# Mutational analysis of a minibinder against Megamonas carbonic anhydrase

## Sequences and site

The target is a carbonic anhydrase from Megamonas, a member of the enzyme family that interconverts carbon dioxide and bicarbonate; the chain shown may be one domain of it.

Target sequence: MNIIDNILQINNEFTSKIKINSLKKSKYPQKKLAIISCMDTRLIDFLEPALGIHRGDAKIIKTAGNIITNDFNDIIRSLLICIYQFNIKDIIVIGHYDCGMHTTSAESLVDKMLHSGINVNELKKIKKDLKSWISSFSNPKDNIIQSVNNIINNPLIPQNILVHGMIIDPITGKVDILINNYN

The binder is a 64-residue minibinder.

Starting binder sequence: GMEVTGYVVDREHTVTVYLRIRSRGRRYLEKLSVIKPPGEKINKPLLYSLARNLAIRKIRRLEQ

Modelled complex:
């Protein structure tokens, strides 16, 4: 049974058990909050309860290493929608200890792409940018600090938006506040 | 506009940036502290840059 067949079996049971009254949630996050986190699989169903976040509370954007650069990229575009369309007030950048980006090599990744059969001319087009992006991640805490700094310095982000930084332990769920913009 | 000076204090469990800002004849004192385990390094120039930018944003809001 492939992954799609398994999802369909699970989905049939899920929809048969779901309560009608719990289905309706607003597209507007009740906490006026956007969270940017790592896509690390250990954070699924772990990060949200650790922060007290429930369905309807926040917008969540997940990326490799929660890296947020200062260019006009998909993360910035997503934040603009959160700010201007969905009235968020707070942005939290939350990284985690033991992040896989800490040990990621652009050279190793490119070598794997080549071995998978990716055209060398396509890889040449992106190798410099990929290396720059991976190298921007020095360690989990410095990356959170840099990413928060990149958001607050972006001229499209209004000055009344508060941007915070946190780090979570993916084993214990303990959250440490690195940057509290209310202070 | 603003004149910003400051320094970084690196201690066992924290790194703190202390800032003095002069703006429109007023003086502001701001700080940013980051928790760390003993022996862990925080990029101090980066933290100073963030602290400066946060302080400037805060003071602009106060002076509106």
């Amino acid at each position: 049974m492939n992954i799609i067949d398994n999802i369909l079996q699970i989905n049939n049971e899920f929809t048969s058990k779901i309560k009608i009254n719990s289905l309706k949630k607003s597209k507007y996050p009740q906490k006026k909050l956007a969270i940017i986190s790592c896509m690390d699989t250990r954070l699924i169903d772990f990060l949200e309860p650790a922060l007290g976040i429930h369905r309807g509370d926040a917008k969540i954007i997940k990326t490799a290493g929660n890296i947020i650069t200062n260019d006009f990229n998909d993360i910035i575009r997503s934040l603009l929608i959160c700010i201007y369309q969905f009235n968020i007030k707070d942005i939290i950048v939350i990284g985690h200890y033991d992040c896989g980006m800490h040990t990621t090599s652009a050279e190793s990744l490119v070598d794997k792409m080549l071995h998978s059969g990716i055209n060398v001319n396509e890889l040449k087009k992106i190798k410099k940018d990929l290396k720059s992006w991976i190298s921007s991640f020095s360690n989990p805490k410095d990356n959170i600090i840099q990413s928060v700094n990149n958001i607050i310095n972006n001229p499209l982000i209004p000055q009344n938006i508060l941007v915070h930084g946190m780090i979570i332990d993916p084993i214990t769920g303990k959250v440490d506040i690195l940057i509290n913009n209310y202070n | 506009g603003m004149e910003v000076t400051g320094y970084v204090v690196d201690r066992e469990h924290t790194v703190t940036v202390y800032l003095r800002i002069r703006s429109r004849g007023r003086r502001y004192l701001e700080k940013l502290s980051v928790i760390k385990p003993p022996g862990e390094k925080i990029n101090k120039p980066l933290l100073y840059s963030l602290a400066r930018n946060l302080a400037i944003r805060k003071i602009r809001r106060l002076e509106q």

Every structure and every effect on binding reported here comes from calculation, not from an experiment.

The target site combines a helical surface (Lys141 to Asn153), a loop (Ile157 to Ile161) and strand residues including Leu178 and Ile179. In the starting model, the binder meets it mainly with one helix. Binder Leu46, Leu47, Leu50 and Leu54 supply nonpolar contacts, Ser49 and Asn53 hydrogen-bond to target asparagines, and Arg57 and Arg61 reach the backbone of the target loop. Beside the helix, binder Val34 lies near Leu178, while Glu40 and Ile42 contact Lys141, Glu40 through a salt bridge.

## 1. p.Ser49Asp

The mutation p.Ser49Asp, on the binder helix, is predicted to be beneficial, and it enters the working design. Ser49 hydrogen-bonds to target Asn149, and Asp49 does the same. The partner is unchanged, so the gain may come from the negative charge of aspartate, which can make a stronger hydrogen bond to a polar amide side chain.

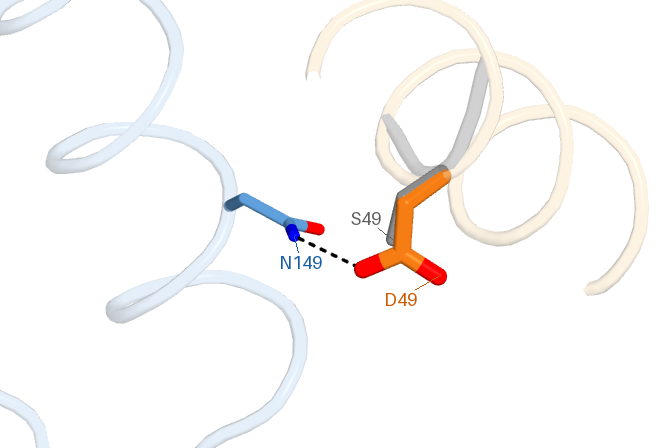
Close-up of p.Ser49Asp with target residue Asn149; the old side chain is gray, the new one orange and the target blue. Dashes in these pictures mark polar contacts in a single prediction; a bond that most other predictions lack is treated as absent in the text.

## 2. p.Arg57Lys/p.Arg60Tyr

The double mutant p.Arg57Lys/p.Arg60Tyr, with both changes late in the binder helix, is predicted to weaken binding severely, and the working design stays as it is. Arg57 hydrogen-bonds to the backbone of target Ile152, Pro158, Gln159 and Ile161 and also packs against Ile152 and Gln159; Arg60 only grazes Gln159. In the mutant, neither new side chain is placed with confidence. Lysine keeps the positive charge but has fewer hydrogen-bonding groups, which may matter here. The two mutations are not separated, so neither can be blamed alone.

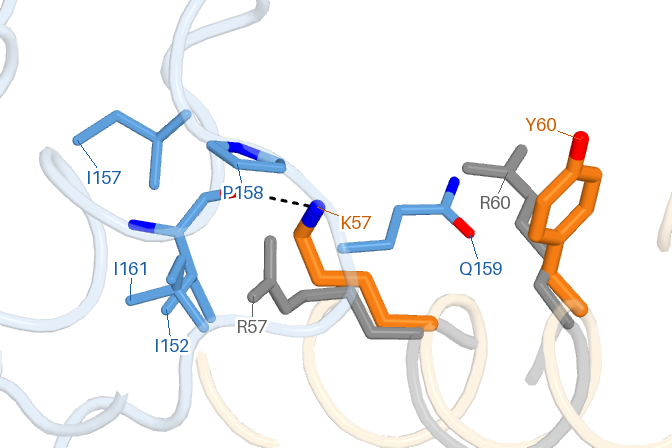
Close-up of p.Arg57Lys/p.Arg60Tyr with target residues Ile152, Ile157, Pro158, Gln159 and Ile161.

## 3. p.Leu46Phe

At the start of the binder helix, p.Leu46Phe is predicted to be deleterious and is not kept. Leu46 packs against target Asp142, Ile145 and Gln146, whereas Phe46 retains Asp142 and Gln146 but loses Ile145. Elsewhere, binder Asn43 gains packing on Asp142, and Asn53 on Asn153. The likely cost is the lost nonpolar contact with Ile145, which the larger aromatic ring does not recover.

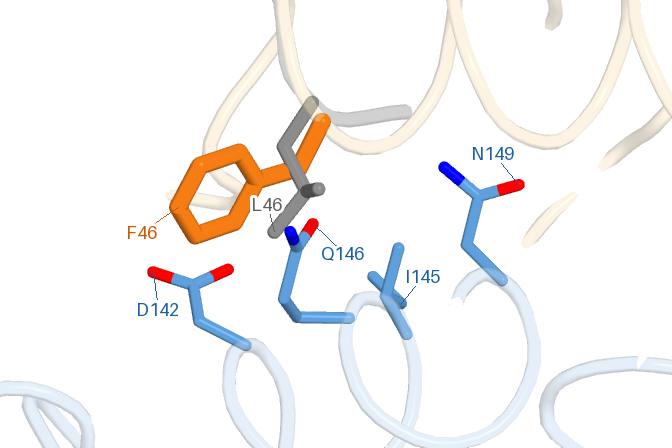
Close-up of p.Leu46Phe with target residues Asp142, Ile145, Gln146 and Asn149.

## 4. p.Leu47Met/p.Arg57Lys

The mutant p.Leu47Met/p.Arg57Lys, again on the binder helix, is predicted to be strongly deleterious, so the working design does not change. Leu47 packs against target Ile145, and Arg57 holds the loop backbone as before; the model gives neither Met47 nor Lys57 a reliable position. This is the second large predicted loss in a mutant containing Lys57. That makes the loss of arginine a reasonable suspect, but each time another mutation is present.

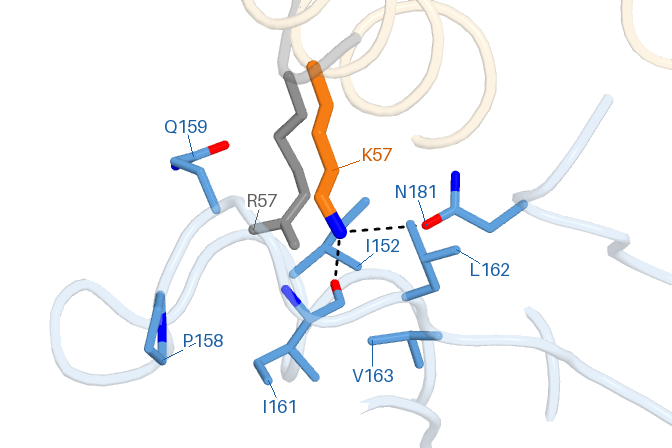
Close-up of p.Arg57Lys with target residues Ile152, Pro158, Gln159, Ile161, Leu162, Val163 and Asn181.

## 5. p.Leu50Val

Mid-helix in the binder, p.Leu50Val is predicted to be neutral and is not carried forward. Leu50 packs against target Ile145, Val148, Asn149 and Ile179. The smaller valine gives up only Val148. It remains nonpolar and keeps most of its neighbors, which may be why the trimming costs little.

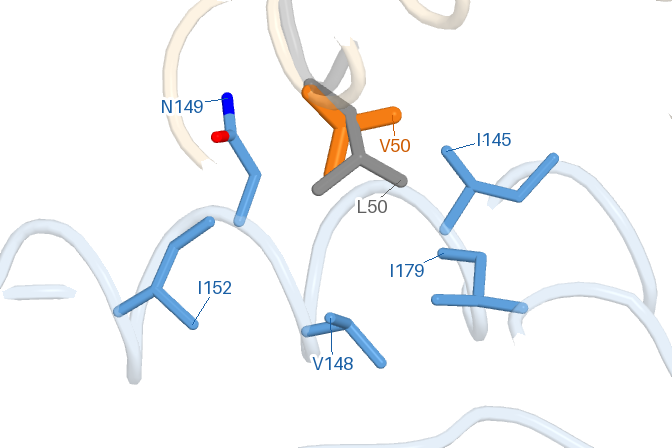
Close-up of p.Leu50Val with target residues Ile145, Val148, Asn149, Ile152 and Ile179.

## 6. p.Val34Ile

On a binder strand, p.Val34Ile is predicted to strengthen binding, and it joins Asp49 in the working design. Val34 makes only marginal contact with target Leu178, while Ile34 packs firmly against it. The extra carbon of isoleucine probably fills space beside another nonpolar side chain.

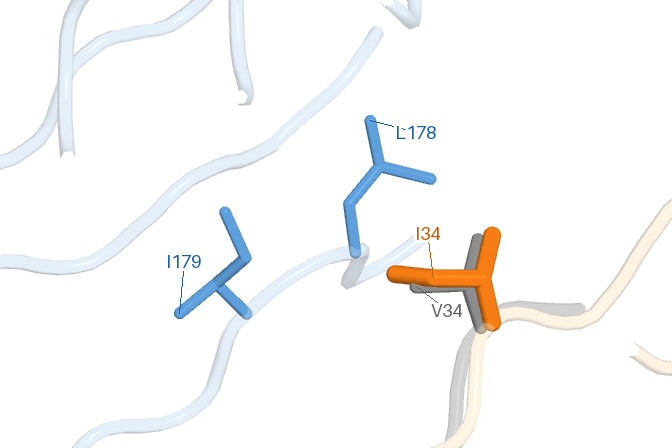
Close-up of p.Val34Ile with target residues Leu178 and Ile179.

## 7. p.Ser33Ile/p.Ile35Tyr

The pair p.Ser33Ile/p.Ile35Tyr, flanking Ile34 on the same binder strand, is predicted to be neutral and is set aside. Residue 33 is only lightly in touch with target Leu178 either way. The backbone of Ile35 hydrogen-bonds to Lys141, but Tyr35 merely grazes that residue. The lost bond brings no predicted penalty, and the contacts do not show why; opposing effects of the two mutations cannot be excluded.

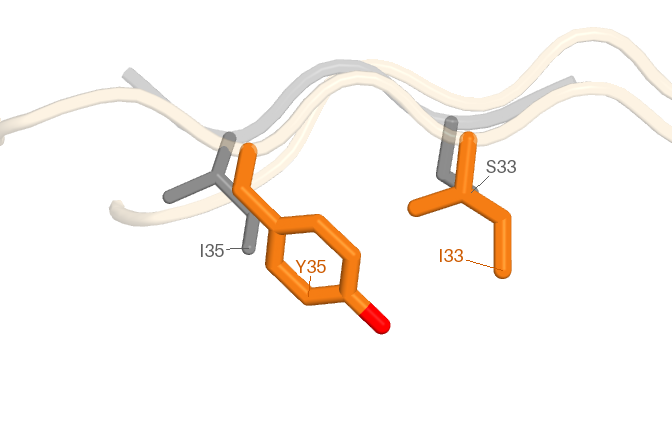
Close-up of p.Ser33Ile/p.Ile35Tyr, where no target residue is close enough to be drawn.

## 8. p.Leu54Phe

The mutation p.Leu54Phe, on the binder helix, is predicted to be strongly deleterious and is rejected. Leu54 packs against target Ile152 alone; Phe54 touches Val148, Ile152, Ile179 and Asn181. Meanwhile, binder Ile42 loses its packing on Lys141, and Leu47 its packing on Ile145. The new contacts evidently do not pay for themselves in the prediction, perhaps because the ring is too bulky for this position.

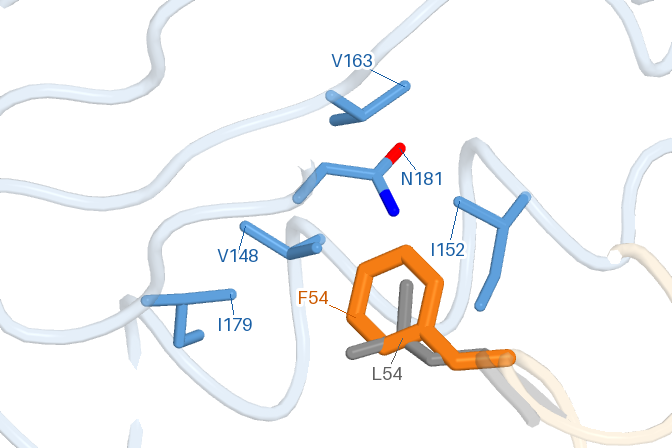
Close-up of p.Leu54Phe with target residues Val148, Ile152, Val163, Ile179 and Asn181.

## 9. p.Leu50Pro

With p.Leu50Pro, binding is predicted to weaken greatly, and the working design is retained. Leu50 has the same four target neighbors as before, Ile145, Val148, Asn149 and Ile179, but Pro50 has no dependable placement. Proline fits poorly within a helix, so a disturbed helix is the likely cause. Smaller size alone seems an unlikely one, since Val50 is predicted to be neutral.

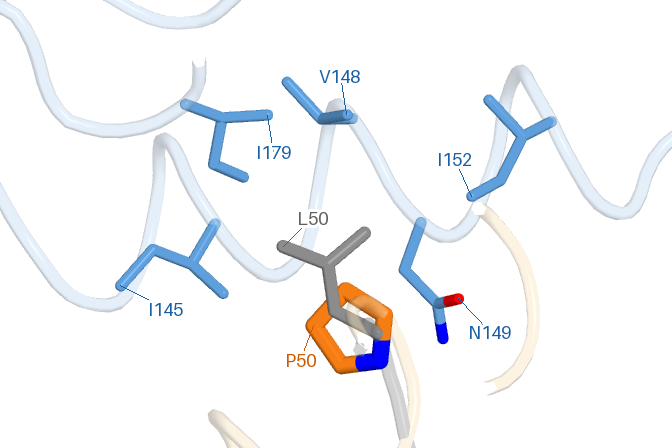
Close-up of p.Leu50Pro with target residues Ile145, Val148, Asn149, Ile152 and Ile179.

## 10. p.Arg27Glu/p.Pro37Lys

The double mutant p.Arg27Glu/p.Pro37Lys, one change on a binder strand and one in a loop, is predicted to be beneficial; both mutations enter the working design. Residue 27 has no steady target contact before or after. Residue 37 is at the margin of target Lys141 as proline and as lysine. The contacts therefore do not explain the gain, and it cannot be assigned to either mutation.

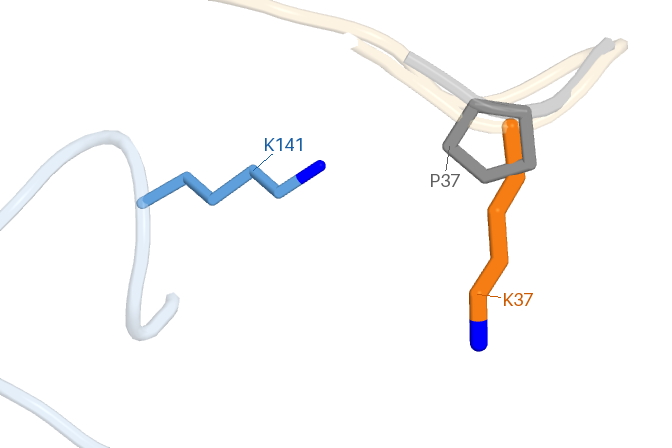
Close-up of p.Pro37Lys with target residue Lys141.

## 11. p.Arg60Asn

Late in the binder helix, p.Arg60Asn is predicted to be neutral, so Arg60 stays. Arg60 scarcely meets target Gln159, whereas Asn60 both hydrogen-bonds to it and packs against it. These added contacts bring no predicted gain, for reasons the model does not reveal.

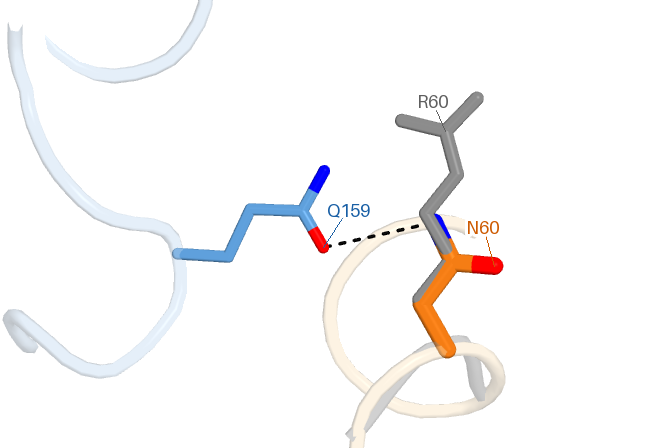
Close-up of p.Arg60Asn with target residue Gln159.

## 12. p.Asn43Lys

In the loop before the binder helix, p.Asn43Lys is predicted to be deleterious and is dropped. The backbone of residue 43 hydrogen-bonds to target Asp142 in both versions. Lys43 adds a hydrogen bond to Ser138 and packing on Asp142, and binder Arg61 gains packing on Gln159. More contacts, and an opposite charge near Asp142, still accompany a worse prediction; the contacts offer no explanation.

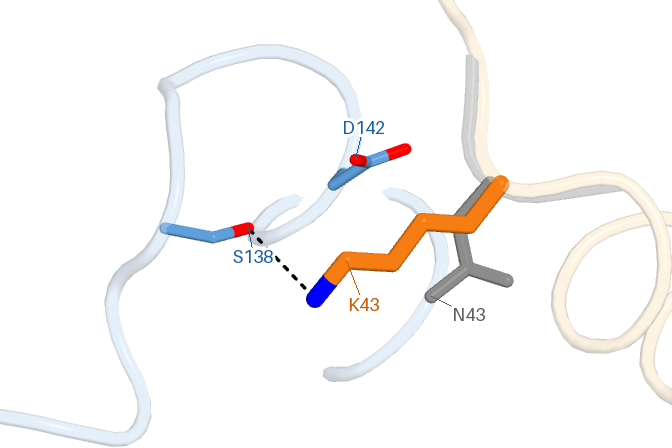
Close-up of p.Asn43Lys with target residues Ser138 and Asp142.

## 13. p.Ile42Lys

The neighboring loop mutation, p.Ile42Lys, is predicted to be strongly deleterious, leaving the working design unchanged. Ile42 packs against target Lys141, but Lys42 sets a second positive charge close to it. The backbone hydrogen bonds of binder Ile35 to Lys141 and Asn43 to Asp142 disappear, as does Glu40's packing on Lys141, while Arg61 gains packing on Gln159. Repulsion between the two lysines is the likely reason.

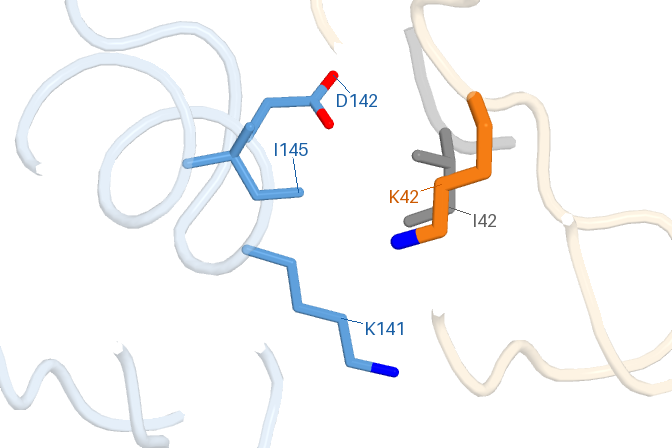
Close-up of p.Ile42Lys with target residues Lys141, Asp142 and Ile145.

## 14. p.Arg61Gln

Near the end of the binder helix, p.Arg61Gln is predicted to weaken binding, and Arg61 is kept. Both side chains hydrogen-bond to the backbone of target Gln159, but in the mutant Arg57 loses its bond to the backbone of Pro158. Glutamine is shorter and uncharged, so it may be a weaker substitute.

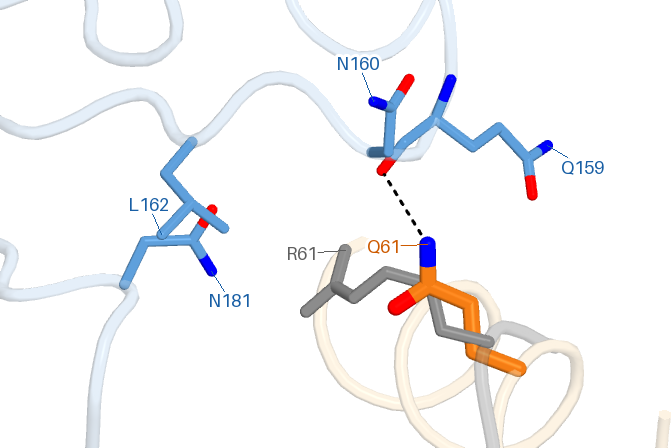
Close-up of p.Arg61Gln with target residues Gln159, Asn160, Leu162 and Asn181.

## 15. p.Asn43Asp

A further loop mutation, p.Asn43Asp, is predicted to be neutral and is not adopted. The backbone hydrogen bond to target Asp142 persists, although Asp43 brings a like charge close to that residue. Repulsion would be expected to cost something, yet none is predicted, while the oppositely charged Lys43 fares worse. Simple charge pairing with Asp142 thus does not account for this position.

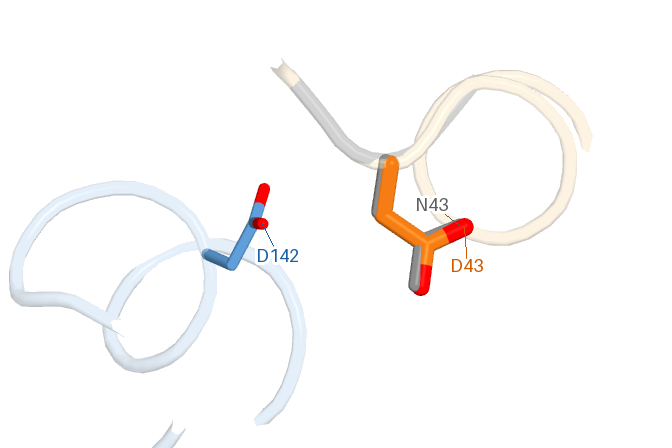
Close-up of p.Asn43Asp with target residue Asp142.

## 16. p.Leu54Phe

The mutation p.Leu54Phe, now tested in a working design that also carries Glu27 and Lys37, is again predicted to be strongly deleterious, and Leu54 remains. Phe54 makes the same broader contacts with target Val148, Ile152, Ile179 and Asn181 in place of Ile152 alone. This time no contacts are lost elsewhere, so such losses cannot be the general explanation. Excess bulk remains a plausible one.

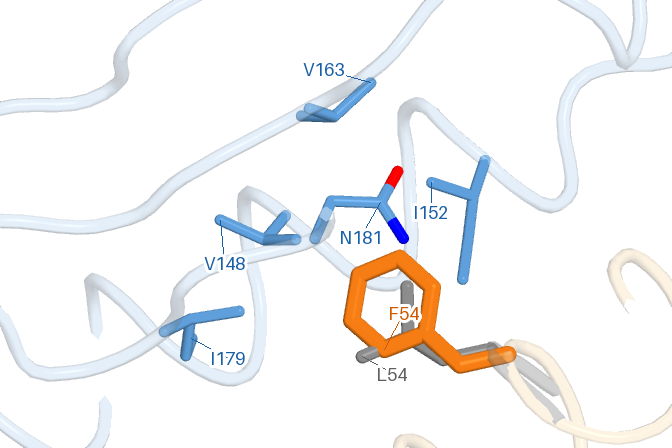
Close-up of p.Leu54Phe with target residues Val148, Ile152, Val163, Ile179 and Asn181.

## Final design

The best design carries p.Arg27Glu/p.Val34Ile/p.Pro37Lys/p.Ser49Asp and is predicted to bind far more strongly than the starting binder.

Final binder sequence: GMEVTGYVVDREHTVTVYLRIRSRGREYLEKLSIIKKPGEKINKPLLYDLARNLAIRKIRRLEQ

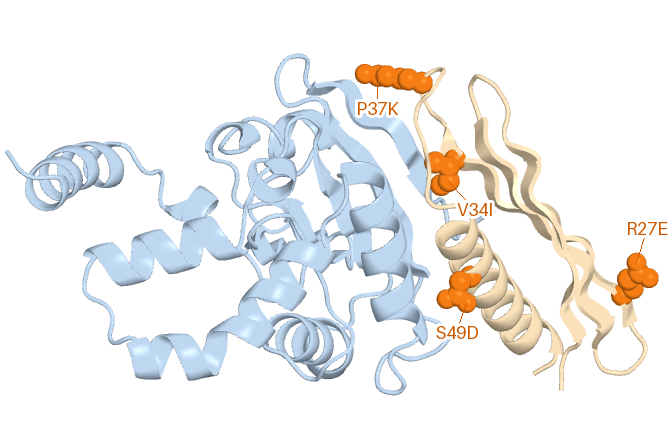
The whole final complex, with the target pale blue, the binder pale orange and the side chains that differ from the start as orange spheres.

## What this target wants from a binder

The predictions favor a nonpolar helix face against target Ile145, Val148, Ile152 and Ile179. Leucine is preferred to phenylalanine at binder positions 46 and 54, even where the ring touches more of the target. Position 50 tolerates valine but not proline. Leu47 packs on Ile145, but its own importance is not isolated.

Around that face, polar groups need suitable partners. Asp49 is favored opposite Asn149, and arginine is favored over glutamine at position 61, by the loop backbone. Arg57 makes the most extensive contacts with that backbone; keeping it looks prudent, although lysine is tested there only alongside other mutations.

At the edge of the site, isoleucine suits position 34, beside Leu178. Position 42 favors nonpolar isoleucine over lysine, which crowds Lys141 with like charge. Glu40 offers that lysine a salt bridge, though no mutation tests it. Position 43 accepts asparagine or aspartate better than lysine.

The benefit of Glu27 and Lys37 is predicted only for the pair and remains unexplained. More broadly, added contacts are a poor guide by themselves: Phe54, Lys43 and Asn60 all gain them without any predicted improvement.